# Shaping a minibinder against ApaG

A lone tryptophan sits among the strands that form the binding site on ApaG, a Co2+/Mg2+ efflux protein from a Gammaproteobacteria bacterium. The binder is a helical protein of 94 residues.

Target sequence: MEASEFIKIDVTTSYIREQSDPVCGRYVFSYSIKIRNDGDERVRLLRRYWHIRDEIGKIQEVNGDGVVGQKPVILPKQTFEYTSAAIISTETGTMRGNYEMEYLSGEKFIAPVDPFLLAIPHVTH

Starting binder: SLIDKVDLNDDESVAKALIELAKKNGFEGTDEKIKEVVKKLGPQQPEEKEEYKKATDPKEKRKLTQQVIDVYLNQLGDDMGAEFLLNISYLLNN

Predicted complex (target, then binder):
Amino acid sequence: MEASEFIKIDVTTSYIREQSDPVCGRYVFSYSIKIRNDGDERVRLLRRYWHIRDEIGKIQEVNGDGVVGQKPVILPKQTFEYTSAAIISTETGTMRGNYEMEYLSGEKFIAPVDPFLLAIPHVTH
Amino acid sequence: SLIDKVDLNDDESVAKALIELAKKNGFEGTDEKIKEVVKKLGPQQPEEKEEYKKATDPKEKRKLTQQVIDVYLNQLGDDMGAEFLLNISYLLNN
């Protein structure tokens, strides 16, 4: 966990109207993630975990190797960016999770992703 | 549509349908990942599967099927990329 202080994660989300079907309770979002290595050693992203919660409390967890078919190496001061998508059953929800990372030595650590919002553009109150 | 043709209580049926849809649309090498995801996550959908068995309204059956398939798409899209999820999601709706 101490090594995670050097891994900076930024998330941007968007609602994908053309893929969604609100009448049937289907809301599709993209999320774009930038992972910056502010440390002095290269790291490799090995696995990811997502906790996806909709507004009525239904939870899905996603686990897997890599991201979008890749296990990227992120060099010191380098940023890796990828885009993925999630489907929830309500107009709003949250995602949170982490990445399991590995140094060249084989030592592993967790880089947490703070909770972020999935919401359609005009949802208030 | 594919959603109308699967039996939600037959995980192999659902996996086969997703595999065929993926192949028809140019996604190669997806069979084992789709089978793995459906096999792992299918048993975790007991409420939707039980409601599906009880339902007599085709609209309700369709909605339950879409909800379960969307659980699979959340895993598969993050495994294989947003393009897979978005293309398969579009085809399920059309």

All structures, and all judgments of how a mutation affects binding, come from computation rather than measurement. Each variant is built on and compared with the reference, the best design so far, and its mutations are kept only where stated.

## 1. What do L41I, V71F, N74K and Q75R do?

They are predicted to weaken binding greatly. In the reference, V71, N74 and Q75 on helix 4 hydrogen-bond to the target at Q60, I87 and N63, while binder L41 makes no lasting contact. The variant cannot be placed reliably, so its contacts offer no explanation.

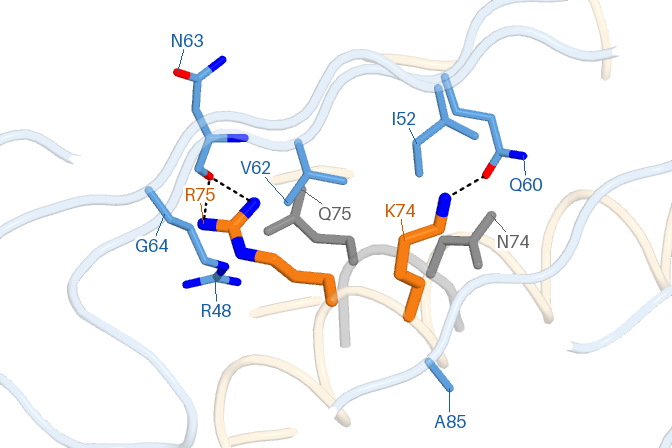
N74K and Q75R near target Q60 and N63, with old side chains gray, new ones orange and target residues blue. Dashes in these pictures mark polar contacts in a single prediction; the text goes by what most predictions agree on, which may be fewer bonds.

## 2. How do Q66K, D78E, L86E and Y90F fare?

The set is predicted to be harmful. The longer E78 still hydrogen-bonds to target Y31, W50 and S84. However, K66 leaves target R26, E86 leaves target I16, and F90 loses a backbone bond to target Q19, so the cost may be shared.

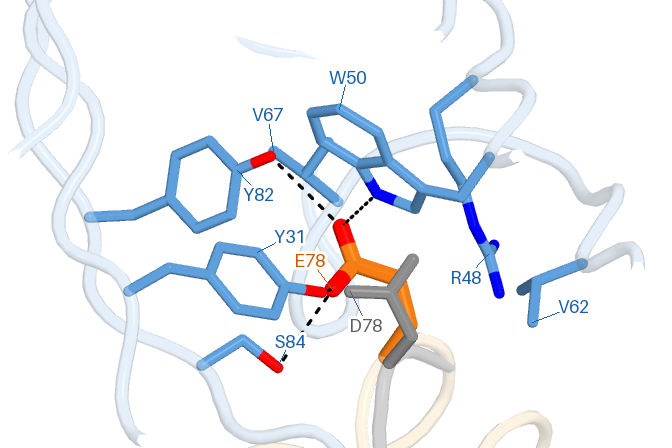
D78E among target Y31, W50 and S84.

## 3. What follows from L41D and L85V?

The pair is predicted to strengthen binding and enters the reference. On helix 5, the smaller V85 rests against target A85 and I87 just as leucine does, while position 41 stays off the interface. Contacts shift around binder Q75 and D78, but do not clearly explain the gain.

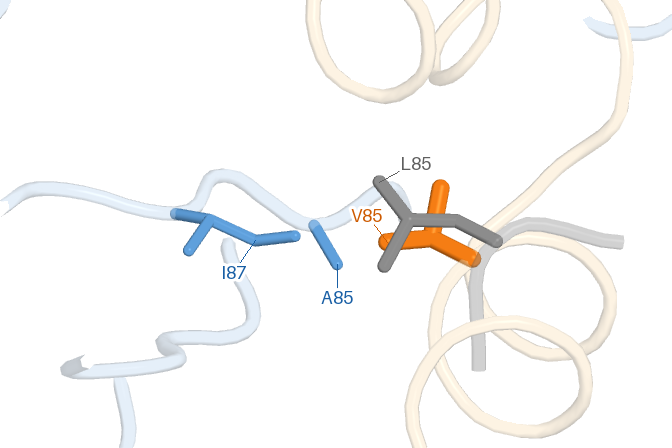
L85V beside target A85 and I87.

## 4. What happens with E48L, N74Q, A82R and S89T?

This variant is predicted to destabilize the complex. L48 forfeits a salt bridge to target K58, and the longer Q74 loses a hydrogen bond to target Q60. R82 and T89 preserve their positions' contacts, making the lost polar pairings plausible causes.

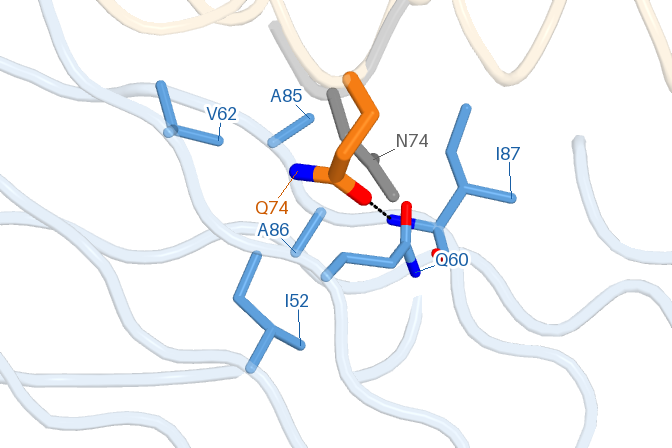
N74Q near target I52, Q60 and I87.

## 5. What comes of T30V, G77A, N87G and S89V?

Together they are predicted to boost binding, and all are kept. V89 trades a hydrogen bond to target R26 for packing against target Q19 and R26, and binder N93 gains bonds to both. A77 retains its backbone bond to target S84 and may steady helix 4. Positions 30 and 87 have no lasting target contact, and no mutation can take sole credit.

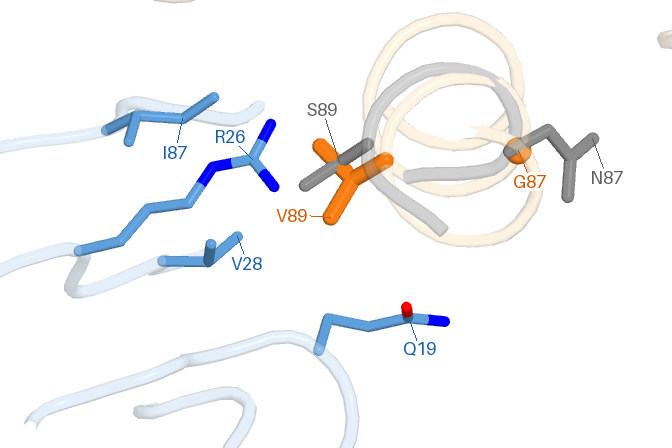
S89V and N87G with target Q19 and R26.

## 6. Do D79E and Y90I change anything?

They are predicted to diminish binding. E79 keeps the salt bridge to target R48. I90 replaces a backbone bond to target Q19 with packing, and binder L86 slips off target I16, suggesting a less snug helix 5.

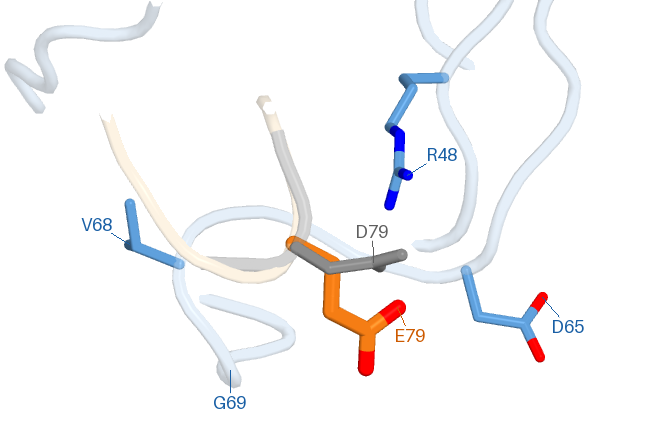
D79E near target R48 and G69.

## 7. What is the effect of K63R and L92M?

The pair is predicted to be harmless, but is not kept. Both lie at the rim: position 63 loses a glancing touch with target C24, and position 92 still only brushes target R26.

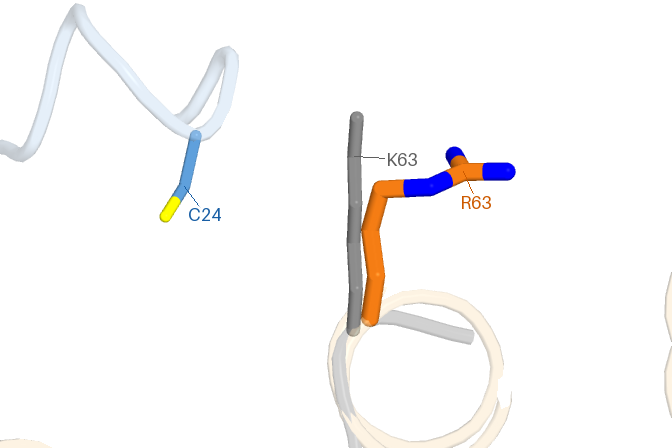
K63R with target C24.

## 8. Where do N74T, A77V, D79L and V89Y lead?

They are predicted to be very harmful. T74 keeps its bond to the target I87 backbone but lets go of target I52 and Q60. V77 loses its bond to target S84, L79 disengages, and Y89 retains only target R26. With so many losses, no single cause stands out.

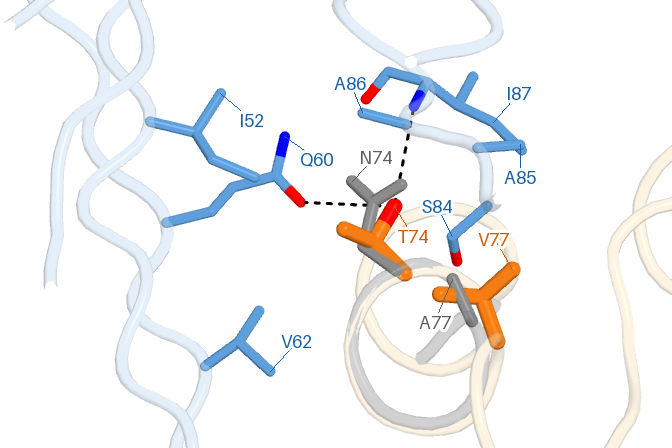
N74T and A77V near target Q60, S84 and I87.

## 9. How do E48N, L73Q, Q75E and L86K affect binding?

They are predicted to weaken it sharply. N48 loses the salt bridge to target K58, and K86 abandons target I16, while binder Y90 and N93 lose their hydrogen bonds. E75 switches a bond from target E61 to Q60. Q73 still meets target I87, though a polar amide probably suits that hydrophobic surface less well.

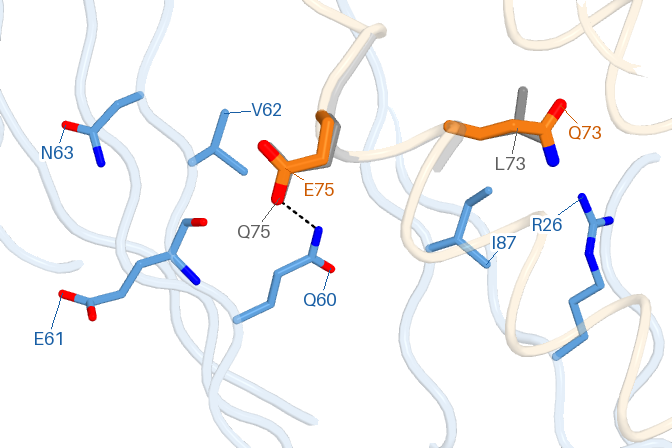
Q75E and L73Q near target Q60, V62 and I87.

## 10. What about E48I, A77G, D79E and A82S?

The combination is predicted to destabilize the complex. G77, E79 and S82 maintain the existing contacts, but I48 cannot pair with target K58. Helix 5 also loses packing against target I16, R26 and I87, which may contribute.

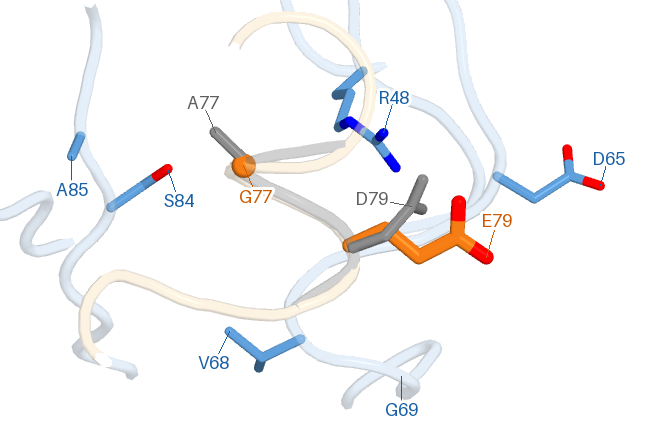
D79E and A77G with target R48, G69 and S84.

## 11. What do D70N and N74Y do together?

They are predicted to diminish binding greatly, and no reliable bound arrangement emerges. D70N removes the charge that pairs with target R26. N74Y may crowd the space where asparagine links target Q60 and I87.

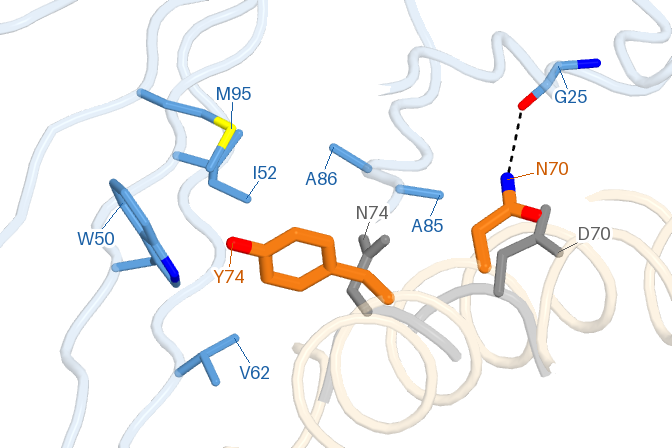
N74Y and D70N with target W50, I52 and A86.

## 12. How do D70N, D78W, A82R and N93G fare?

This set is predicted to destabilize the complex severely. W78 loses aspartate's hydrogen bonds to target Y31, W50, Y82 and S84, a network that a bulky ring seems unable to serve. N70 and G93 give up polar contacts with target R26, although R82 gains a bond to target S30.

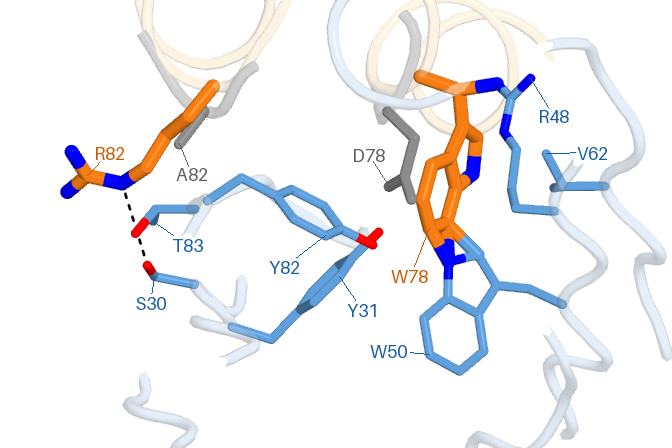
D78W and A82R near target S30, Y31 and W50.

## 13. What results from D78N and V89L?

The pair is predicted to be harmful. Neutral N78 still bonds to target Y31 and W50, but no longer to Y82 or S84. L89 extends its packing to target V28 and I87, so the missing carboxylate seems the likelier cause.

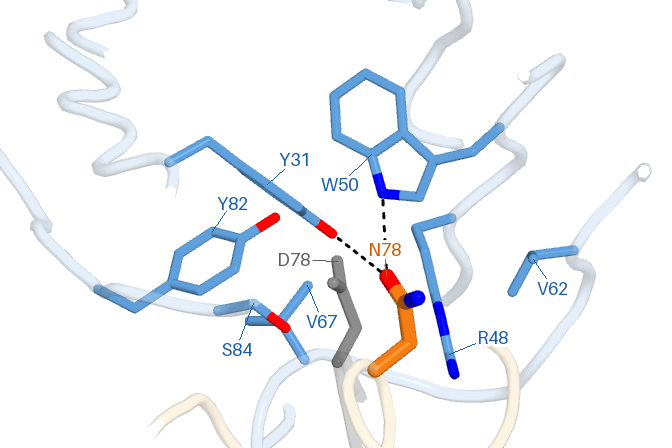
D78N among target Y31, W50, Y82 and S84.

## 14. Do A17L and D41L matter?

They are predicted to stabilize the complex and join the reference, restoring the original L41. Neither holds a target contact. Leucines in helices 1 and 2 might support the binder's own fold, but the interface gives no clear explanation.

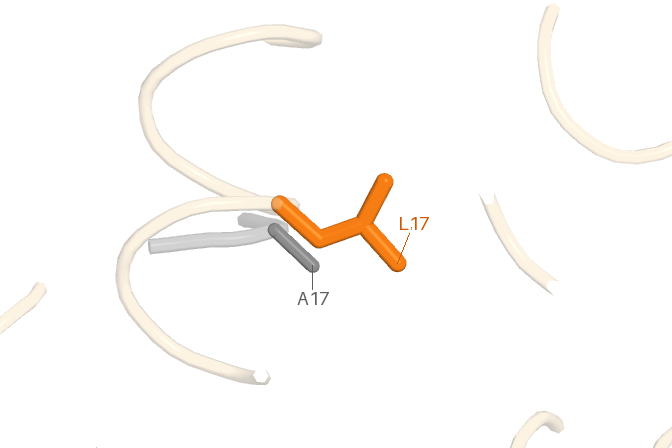
A17L, with no target residue near enough to draw.

## 15. What happens with E48P, Q66F, V89E and Y90Q?

They are predicted to weaken binding, despite new contacts. F66 reaches target C24, E89 forms a salt bridge with target R26, and Q90 lies against target Q19. Proline may disturb helix 3, and binder L73 loses its hold on target I87, possibly outweighing those additions.

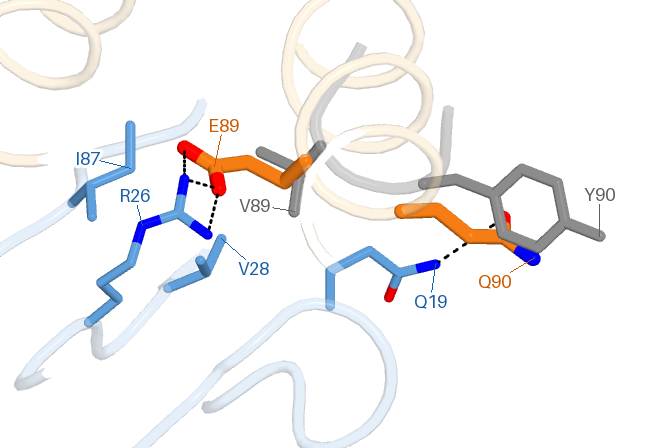
V89E and Y90Q near target Q19 and R26.

## 16. What follows from K5R and V71T?

Binding is predicted to stay about the same, and the reference stands. Loop position 5 is off the interface. Position 71 bonds to target Q60 through its backbone, which threonine supplies just as valine does.

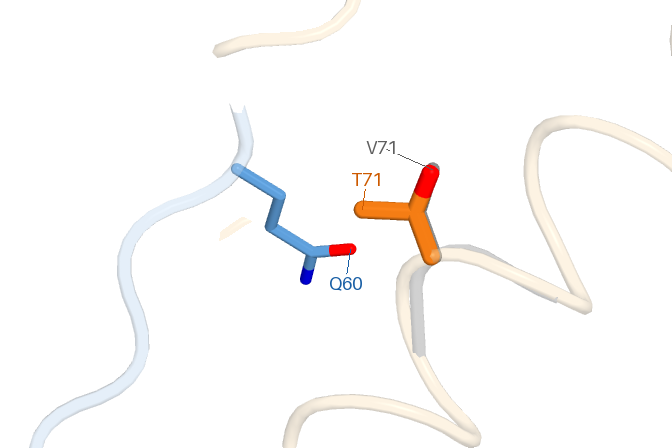
V71T beside target Q60.

## 17. Where do Q75S, A77S, D79L and Y90F lead?

They are predicted to be strongly harmful. The short S75 no longer reaches target N63, L79 cannot pair with target R48, and helix 5 loses packing on target I16 and I87. S77 adds hydrogen bonds and F90 keeps its backbone bond, apparently without compensating.

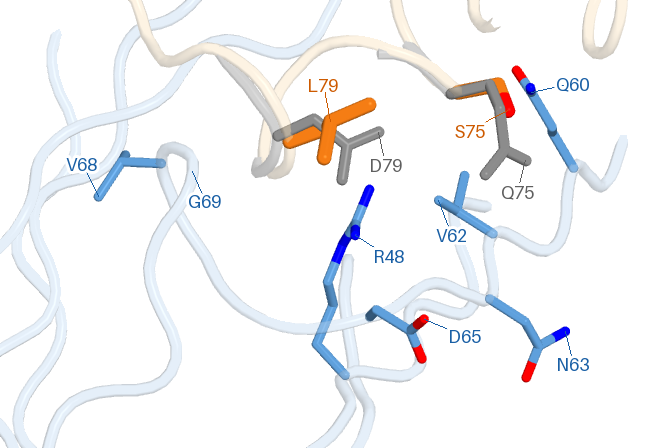
Q75S and D79L near target R48, N63 and G69.

## 18. What is the effect of D70E and D79Y?

They are predicted to be harmless, and are not adopted. Salt bridges to target R26 and R48 disappear, but E70 leans on target R26 and I87, while Y79 rests on target G69 and adds a backbone bond to target V68. These contacts may substitute for the charge pairs.

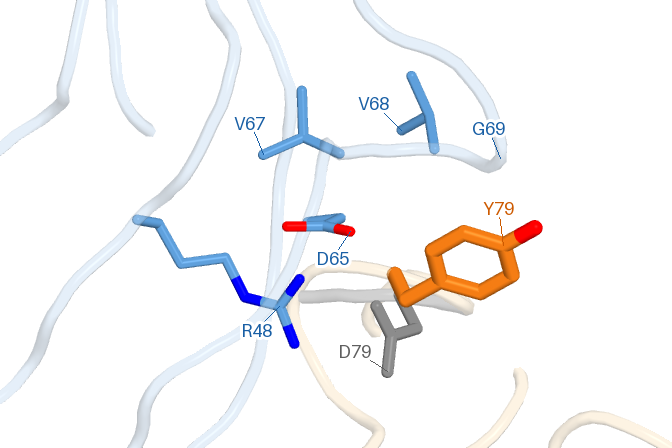
D79Y near target R48, V68 and G69.

## 19. How do G81I and A82Q affect the complex?

They are predicted to destabilize it greatly. Binder G81 lies in the loop before helix 5, grazing target V68, T83 and S84, and isoleucine loses that approach. Q82 adds hydrogen bonds, but binder D78 loses its backbone bond to target S84. This turn may need small residues.

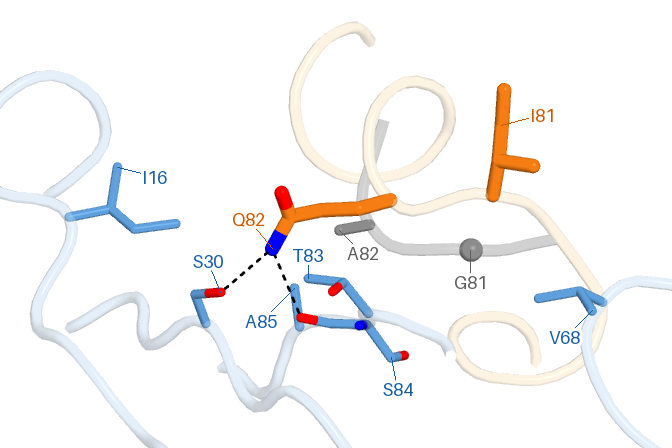
A82Q and G81I near target S30, T83 and S84.

## What does this target want from a binder?

The best design is variant 14, which carries A17L, T30V, G77A, L85V, N87G and S89V and is predicted to bind far better than the start.

Final binder: SLIDKVDLNDDESVAKLLIELAKKNGFEGVDEKIKEVVKKLGPQQPEEKEEYKKATDPKEKRKLTQQVIDVYLNQLADDMGAEFVLGIVYLLNN

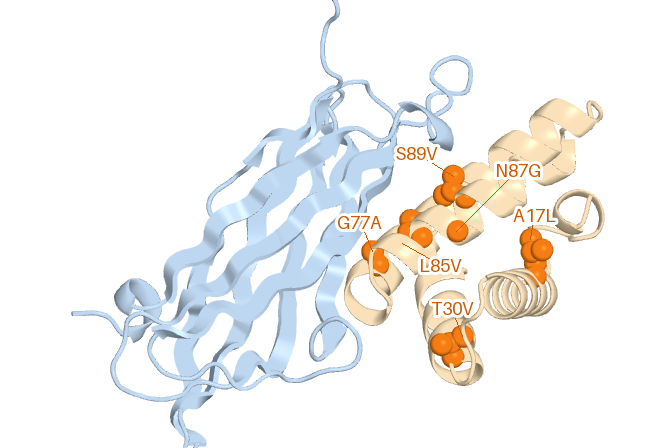
The final complex, with the target pale blue, the binder pale orange and side chains that differ from the start as orange spheres.

The predictions favor two compact polar anchors on helix 4: aspartate at 78 for target Y31, W50, Y82 and S84, and asparagine at 74 for target Q60 and the I87 backbone. Around them, they favor hydrophobic side chains, with binder L73 and V85 on target I87, L86 on target I16, and V89 against target Q19 and R26. Binder Q75 and N93 add hydrogen bonds, while the salt bridges from D70 and D79 appear replaceable when other contacts take over.

Because the mutations come in groups, the warnings are inferences. The predictions disfavor replacing binder N74 or D78, putting a charge at 86 or leucine at 79, and adding bulk at 81 and 82. Extra hydrogen bonds alone do not ensure stronger predicted binding.